Target, holo-[acyl-carrier-protein] synthase from Gammaproteobacteria: MILGIGTDLIHKEKIKNIYSRYEERFLKKILSTEEQETFYTLPEGKKINFLCSSFAAKEALVKALGTGFRGIYPPDITLQKDDLGKPRLISNSLKDLDCHLSITNTDSYTLSFIVLEK

Starting binder, a 118-residue nanobody: EVKLVESGGGLVQPGGSLRLSCAASGFNVDFSTMGWYRQTPGKQRDLVADIDFFDEKNYGDSVKGRFTISRDNTKNTVYLQMNSLKPEDTAVYYCAAVFFFGGSDKYWGQGTQVTVSS

Computed backbone of the complex, before any changes:
């Protein structure tokens, strides 16, 4: 049974500007500890895309939940890839839900799409 | 449920001080933009001060240097310290919250009256 859907379309320049201004403060508010470790190991040319993917996925998740971030916050959620290289969101707060995630990138935009099932 | 409860309003002489409190429940104040607005009869609510998701503070021109917004995450409370009060500061003061993720709707408290009169 589908509980909700969510999408987010983010202009990469927005994330680049926020990161430029806030740096570590942005990372700590948005990324899980595991994602922060991943971020610091990435080549510089891949860092903004990683931030955009995590941000857009978490925004889409919040929209699919329909409640906003109340009781689950961005650092509680980790964007990973499975054995097939497909993106997925991991959180203790989502373990009773099936979260289906797709992410598309262009040069300027990241689009995320989530379907939540129970 | 998101709930904001203002307190600390009252009658004060010009030049005096008051400290307003906004106790929040149903969400963490650390993951939202928290603000104080004020309204006189027949007018729209004006921004007095806010403290954003990244702890940056913004003030209305007429209160800059006299008012200070702060956030206490352990008490889930936002404060407005009002110094050097003037008769034109007389208004109903409202606490507001805007979540960083999941929408742009404002959530409002019920307001507290501040009256500055000689």
């Amino acid at each position: 049974m589908i509980l909700g859907i969510g999408t987010d379309l983010i202009h990469k320049e927005k994330i680049k500007n926020i990161y430029s201004r806030y740096e570590e403060r942005f990372l700590k508010k948005i990324l899980s500890t595991e994602e922060q470790e991943t971020f610091y190991t990435l080549p510089e040319g891949k860092k903004i895309n990683f931030l955009c993917s995590s941000f857009a996925a978490k925004e889409a998740l919040v929209k699919a939940l329909g409640t906003g971030f109340r009781g689950i916050y961005p650092p509680d959620i980790t964007l990973q890839k499975d054995d097939l290289g497909k993106p997925r969101l991991i959180s203790n707060s989502l373990k009773d839900l099936d979260c289906h995630l797709s992410i598309t990138n262009t040069d300027s935009y990241t689009l995320s799409f989530i379907v939540l099932e129970k | 449920e998101v709930k904001l409860v203002e307190s600390g309003g009252g009658l004060v002489q010009p030049g005096g001080s008051l400290r307003l409190s906004c106790a929040a429940s149903g969400f963490n104040v650390d993951f939202s933009t928290m603000g104080w607005y004020r309204q006189t009869p027949g007018k729209q609510r004006d921004l007095v001060a806010d403290i954003d998701f990244f702890d940056e503070k913004n003030y209305g021109d007429s209160v800059k240097g006299r008012f200070t917004i702060s956030r206490d995450n352990t008490k889930n409370t936002v404060y407005l310290q009002m110094n050097s009060l003037k008769p034109e500061d007389t208004a109903v003061y409202y606490c507001a919250a805007v979540f960083f993720f999941g929408g742009s709707d404002k959530y409002w408290g019920q307001g507290t009256q501040v009256t500055v009169s000689s």

On the target, the site includes a basic and hydrophobic helical face (Ile18 to Ile30), a largely nonpolar patch around Glu59 (Phe55, Val62, Phe69), and an adjoining stretch from Arg70 to Pro75. The binder meets these mainly with CDR2, CDR3 and CDR1, respectively.

All structures and binding effects here are computed, not measured. Each step mutates the incumbent, the best design so far. Mutated residues belong to the binder and their contact partners to the target. Numbering runs sequentially along each chain, following no antibody scheme.

## Step 1

F27L+N28D+F31Y+G102A mainly alters CDR1. Phe27 grazes target Arg70 and Tyr73, Asn28 contacts Tyr73, and Phe31 lies against Lys29, Tyr73, Pro74 and Pro75. The Gly102 backbone hydrogen-bonds to Glu59.

The variant is predicted to bind less avidly than the incumbent. The pose shifts, Leu27 disengages, Tyr31 misses Pro75 and Ala102 loses the Glu59 bond, although Asp28 still holds Tyr73. Any of these losses could contribute.

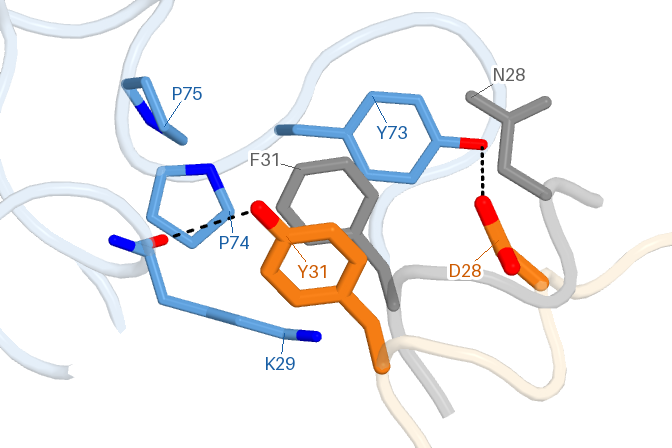
F31Y+N28D near target Lys29, Tyr73, Pro74 and Pro75, with old side chains gray, new ones orange and target residues blue. Throughout, dashed lines are the polar contacts of just the one model drawn; only those that persist from model to model count as bonds in the text.

## Step 2

In E56D+K57T+F100M+G103P, Glu56 starts with a salt bridge to target Arg21 and a hydrogen bond to Tyr22, and Phe100 touches Phe55. Lys57 and Gly103 have no stable partners.

Predicted affinity stays level, and the incumbent is retained. Asp56 keeps both interactions and adds a salt bridge to Arg25, Met100 meets Ile30, and the other two remain unengaged. Either length of acidic side chain appears to suit this basic face.

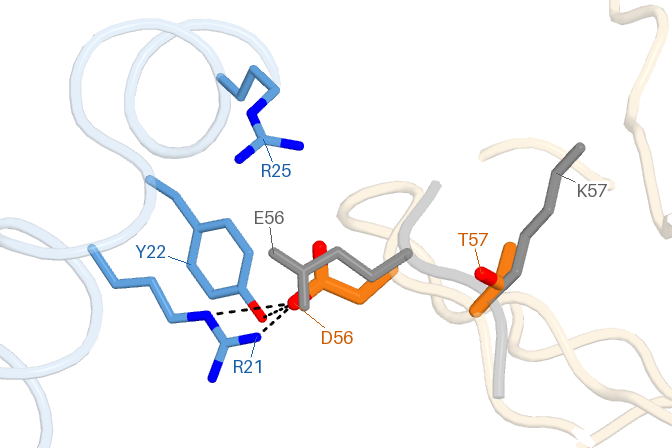
E56D+K57T with target Arg21, Tyr22 and Arg25.

## Step 3

F31Y+F54L changes two rings. Phe31 sits between target Lys29 and the Tyr73 to Pro75 stretch, while Phe54 covers Ile18, Tyr22 and Phe26 and bonds through its backbone to Arg25.

In the prediction, this mutant looks like a step backward. Tyr31 keeps its contacts and adds a bond to the Lys29 backbone, and binder Asp55 pairs with Arg25. Leu54, however, loses Ile18 and the Arg25 bond. Leucine may be too small for this patch, though its effect is not isolated.

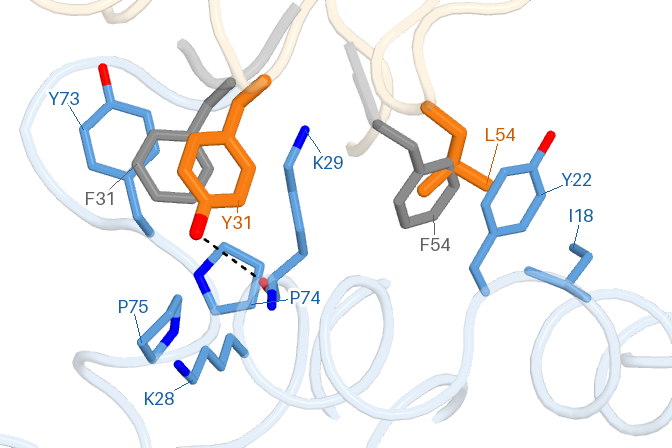
F31Y+F54L with target Ile18, Tyr22, Lys29 and Tyr73.

## Step 4

N28R+F53Y replaces Asn28, which rests on target Tyr73, and Phe53, which touches Lys29 and Ile30. Their backbones bond to Tyr73 and Lys29, respectively.

The variant is a keeper: it is predicted to bind better and becomes the incumbent. Arg28 preserves the Tyr73 interactions, and Tyr53 loses its backbone bond but reaches Phe55. In a shifted pose, binder Phe99 gains Gly68 and a backbone-to-backbone bond with Phe69, while a few other contacts lapse. Closer engagement of this target loop may explain the gain.

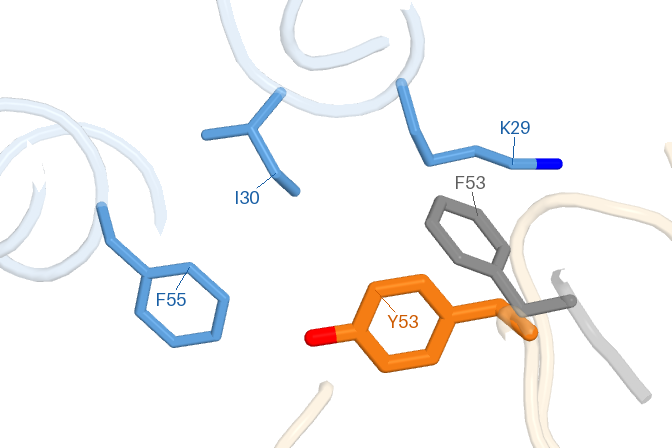
F53Y with target Lys29, Ile30 and Phe55.

## Step 5

F27L+R28Y replaces Phe27, in light contact with target Arg70 and Tyr73, and Arg28, which lies along Tyr73 and bonds to it.

The variant is expected to bind far less avidly than the incumbent. No reliable pose emerges, so contacts cannot explain the result.

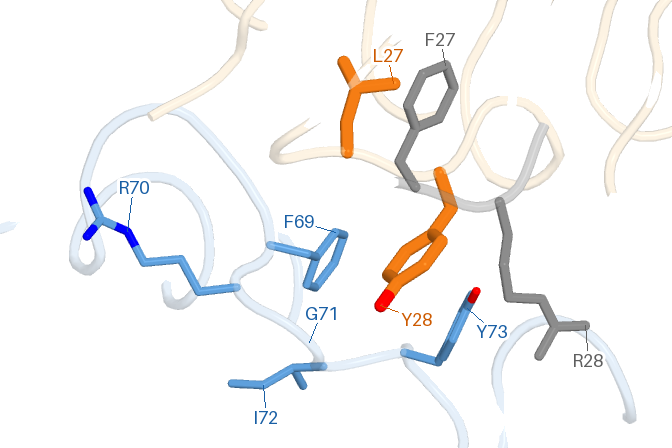
R28Y+F27L with the target loop from Phe69 to Tyr73.

## Step 6

D52N+E56D+F100M+F101L spans CDR2 and CDR3. Asp52 has no stable partner, and Glu56 bonds to target Arg21 and Tyr22. Phe100 now touches Val62, Lys63, Thr67 and Gly68, and Phe101 touches Phe55, Glu59 and Phe69.

Predicted affinity rises, and all four mutations carry forward. Asn52 gains a hydrogen bond to Tyr22, Asp56 and Leu101 keep their predecessors' partners, and Met100 lies against Glu59, Val62 and Lys63. Binder Phe54 also engages Arg25. The neutral amide at 52 plausibly helps, but no single mutation can be credited.

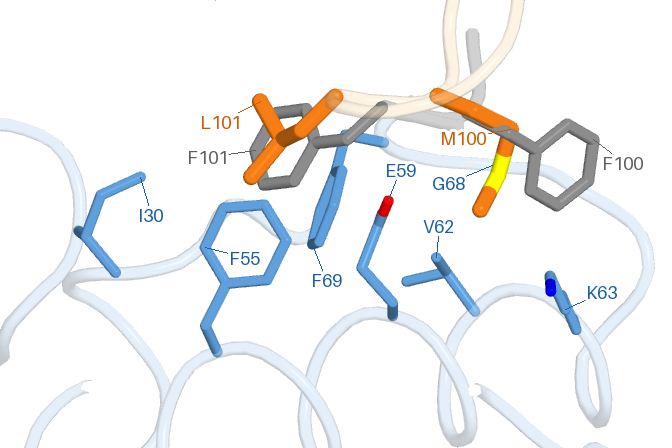
F101L+F100M with target Phe55, Glu59, Val62, Lys63 and Phe69.

## Step 7

T33L+M100L+L101I+G103D alters the unengaged Thr33 and Gly103, along with Met100 (on target Glu59, Val62 and Lys63) and Leu101 (on Phe55, Glu59 and Phe69).

As modelled, the mutant looks like a large setback. Leu100 touches only Lys63 and Gly68, Ile101 retains just Phe55 and its backbone bond to Glu59, and binder Gly102 loses its own Glu59 bond. Leu33 and Asp103 find no partners. Branching near the backbone at 101, or loss of the flexible glycine, may distort CDR3.

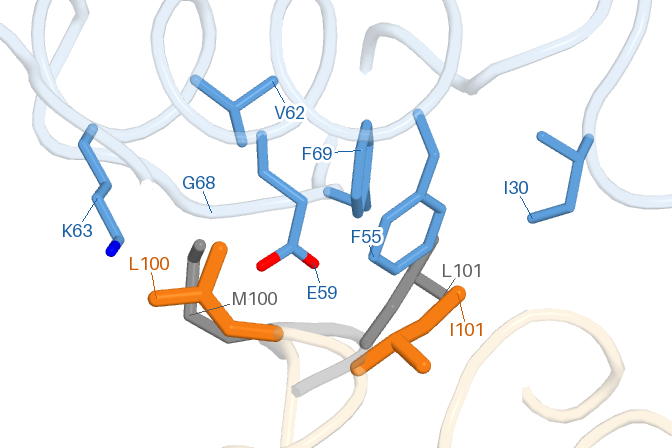
L101I+M100L with target Phe55, Glu59, Val62, Lys63 and Gly68.

## Step 8

D55N+L101M replaces Asp55, which only brushes target Arg25, and Leu101, which contacts Phe55 and Phe69 and bonds through its backbone to Glu59.

The variant brings no predicted gain or loss, and the incumbent stays. Asn55 has no stable partner, while Met101 adds Lys58 and Pro74 but loses the Glu59 bond. Broader nonpolar contact may offset the missing bond.

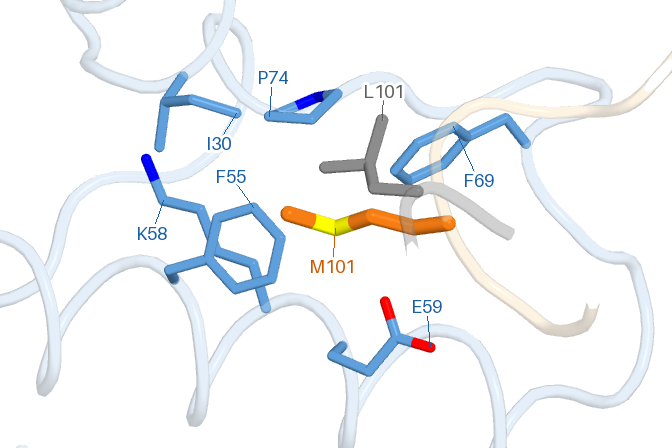
L101M with target Phe55, Lys58, Glu59, Phe69 and Pro74.

## Step 9

R28Y+F31E changes Arg28, on target Tyr73, and Phe31, which spans Lys29, Tyr73, Pro74 and Pro75.

The variant is predicted to bind much less avidly than the incumbent. Tyr28 touches Gly71 and Tyr73 without the backbone bond, and Glu31 keeps only Tyr73. A carboxylate is probably a poor substitute for a ring against prolines, although R28Y, shared with step 5, may also be costly.

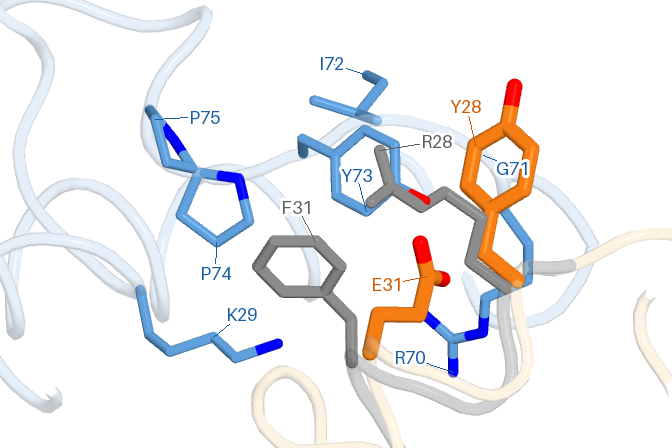
F31E+R28Y with target Lys29, Gly71, Tyr73, Pro74 and Pro75.

## Step 10

F27I+F31S replaces two CDR1 rings: Phe27, now resting on target Arg70, and Phe31, against Lys29 and Tyr73 to Pro75.

Computed affinity falls sharply. The pose shifts, Ile27 disengages, Ser31 reaches only Tyr73, and binder Arg28 loses its backbone bond. Serine is uncharged yet sheds the same contacts as glutamate, suggesting that position 31 needs nonpolar bulk.

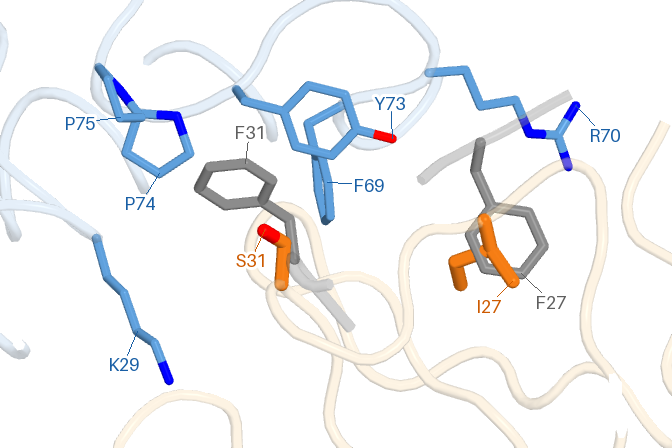
F31S+F27I with target Lys29, Arg70, Tyr73 and Pro75.

## Step 11

F27I+Y53E+F99D+L101R involves all three CDRs. Phe27 touches target Arg70, and the Tyr53 backbone bonds to Lys29. Phe99 lies on Gly68 and Arg70 and bonds to the Phe69 backbone, while Leu101 meets Phe55, Glu59 and Phe69.

The mutant looks like a loss in predicted binding. Ile27, Glu53 and Asp99 make only glancing contacts, and Arg101 leaves Phe55 and Glu59 to bond with Tyr73 and the Ile72 backbone. Nearby opposite charges yield no salt bridges for the new residues, suggesting that these positions serve mainly for nonpolar contact.

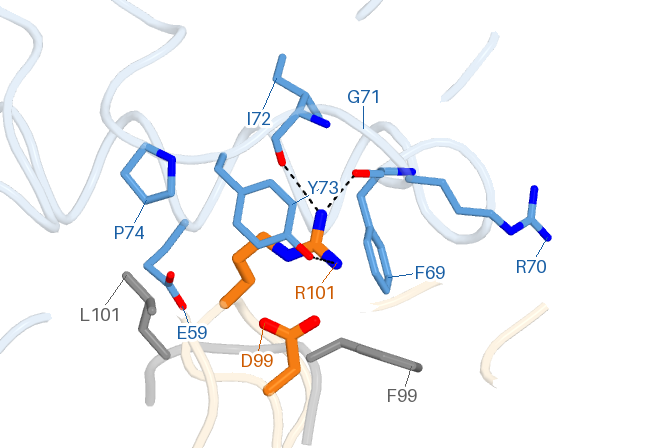
L101R+F99D with target Glu59, Phe69, Arg70, Ile72 and Tyr73.

## Step 12

N52D+N58K+F99G+L101F replaces Asn52, bonded to target Tyr22, and the unengaged Asn58. It also changes Phe99, along Gly68 to Arg70, and Leu101, on Phe55, Glu59 and Phe69.

The variant is dropped, with weaker predicted binding. Asp52 merely brushes Tyr22, and neither Lys58 nor Gly99 holds a contact. Phe101 adds Lys58 and Pro74 but lacks the backbone bond to Glu59. Earlier incumbents carry Asp52 and Phe101, so losing the ring at 99 is a plausible cause, though the reversions may also undo part of step 6.

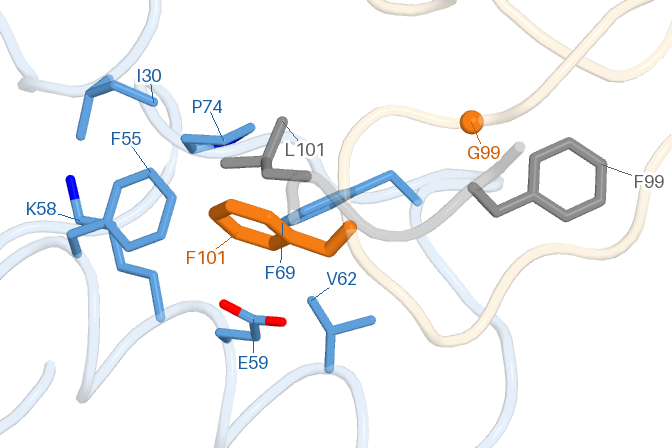
L101F+F99G with target Phe55, Lys58, Glu59, Phe69 and Pro74.

## Step 13

F31Y+Y53F+F99G+L101I alters Phe31 (on target Lys29 and Tyr73 to Pro75), Tyr53 (bonded to Lys29), Phe99 (on Gly68 to Arg70) and Leu101 (on Phe55, Glu59 and Phe69).

In the model, this looks like a long step backward. Tyr31 keeps its partners, but Phe53 only grazes Lys29 and Gly99 disengages. Ile101 gains Pro74 while losing Phe69 and the Glu59 bond. Releasing Phe69 at both CDR3 positions may account for the size of the loss.

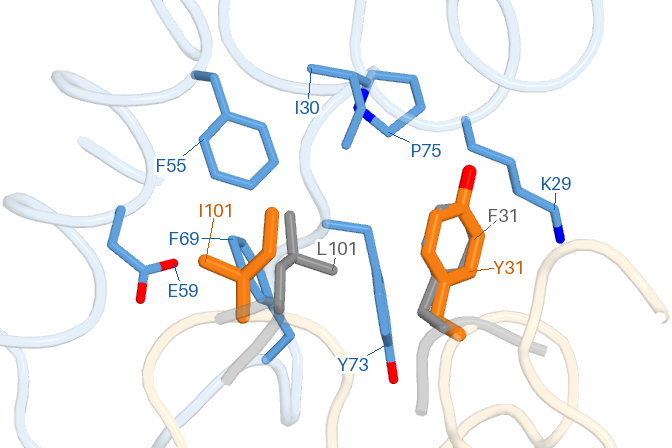
L101I+F31Y with target Lys29, Phe55, Glu59, Phe69 and Tyr73.

## Step 14

N52Y+F54I+D55Y+F99N centers on CDR2. Asn52 bonds to target Tyr22, Phe54 covers Ile18, Tyr22, Arg25, Phe26 and Lys29, and Asp55 brushes Arg25. Phe99 holds Gly68 to Arg70.

The variant is expected to bind far less avidly than the incumbent. In a shifted pose, Tyr52 bonds to Glu59, Ile54 moves toward Ile30 and Phe55, and Tyr55 takes over Tyr22 and Lys29. Asn99 keeps only Gly68, and binder Arg28 leaves Tyr73. The new CDR2 contacts apparently cannot repay a looser hold on the target loop.

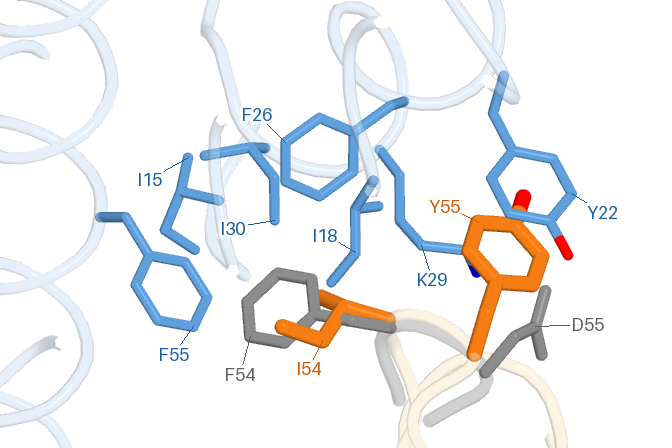
F54I+D55Y with target Ile18, Tyr22, Phe26 and Lys29, the old binder superposed on the new pose.

## Step 15

M100Y+G102H replaces Met100, against target Glu59, Val62 and Lys63, and Gly102, whose only contact is a backbone bond to Glu59.

Predicted affinity rises, and the variant becomes the incumbent. Tyr100 keeps the methionine's partners and adds a hydrogen bond to the Gly68 backbone. His102 retains the Glu59 bond, touches Phe55 and hydrogen-bonds to Asp8 and Lys14. Both polar rings extend the interface while preserving existing contacts, and either or both may supply the gain.

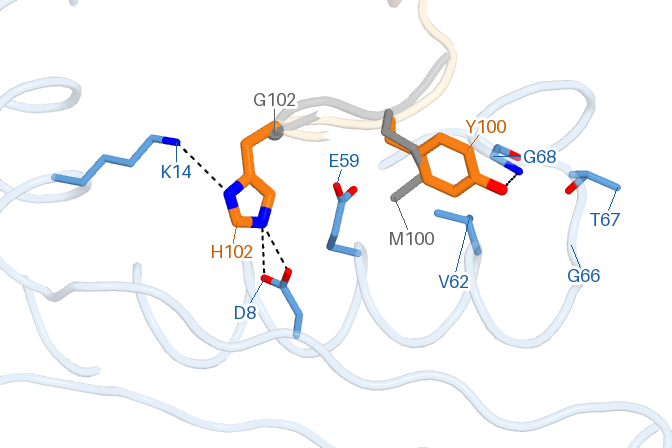
M100Y+G102H with target Asp8, Lys14, Glu59, Val62 and Gly68.

## Step 16

F27M+D30G+F31Q+F99M changes Phe27 (on target Arg70), Asp30 (backbone-bonded to Lys29), Phe31 (on Lys29 and Tyr73 to Pro75) and Phe99 (on Gly68 to Arg70).

The variant is dropped, as predicted binding is far weaker. Gly30 and Met99 preserve the backbone bonds, but neither methionine holds Arg70, and Gln31 keeps only Tyr73. Flexible chains seem unable to replace the broad faces of these rings.

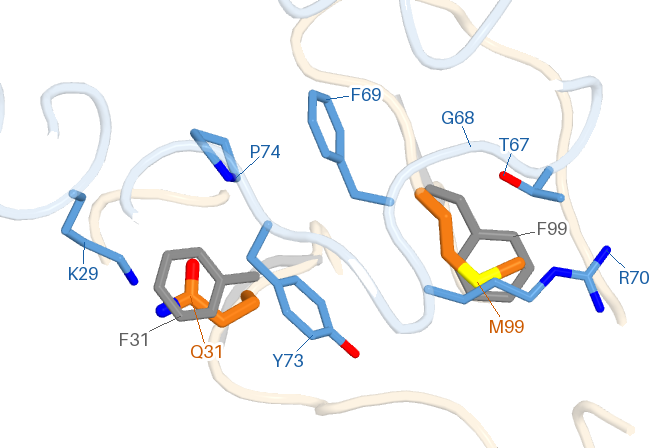
F99M+F31Q with target Lys29, Gly68, Phe69, Arg70 and Tyr73.

## Final design and target preferences

The best design is the step 15 variant: EVKLVESGGGLVQPGGSLRLSCAASGFRVDFSTMGWYRQTPGKQRDLVADINYFDDKNYGDSVKGRFTISRDNTKNTVYLQMNSLKPEDTAVYYCAAVFYLHGSDKYWGQGTQVTVSS

It carries N28R+D52N+F53Y+E56D+F100Y+F101L+G102H, accumulated in steps 4, 6 and 15. It is predicted to bind far better than the starting design, through a confidently modelled interface.

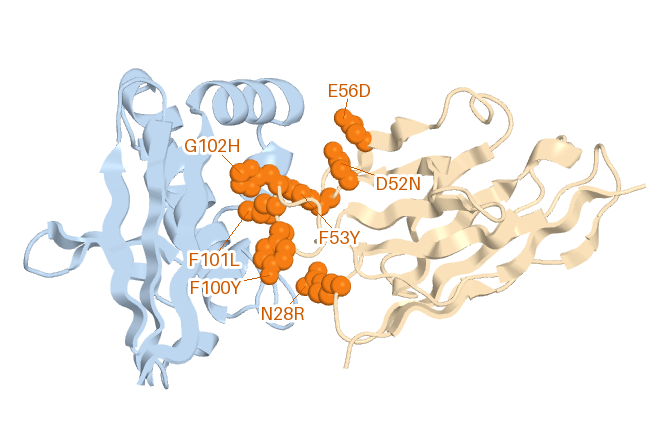
The final complex, with the target pale blue, the binder pale orange and side chains that differ from the start as orange spheres.

The predictions favor a binder built on aromatic contacts: Phe31 against target Lys29 and Tyr73 to Pro75, Phe54 on the helical face around Tyr22, and Phe27 and Phe99 against Arg70. Every variant that replaces one of these rings is predicted to bind worse, although always in combination with other mutations.

Around that core, they favor binder Arg28 along target Tyr73, Tyr53 beside Lys29, and an acid at 56 facing Arg21. Asn52 accompanies a gain, but its Tyr22 bond is not among the final contacts. In CDR3, position 101 suits leucine, with methionine apparently tolerated, while Tyr100 and His102 add hydrogen bonds to target Gly68, Asp8 and Lys14.

The predictions disfavor variants with small or charged residues in place of the core rings, tyrosine at 28, or isoleucine or arginine at 101. New contacts appear to help most when the hold on the target's Gly68 to Pro75 stretch stays intact.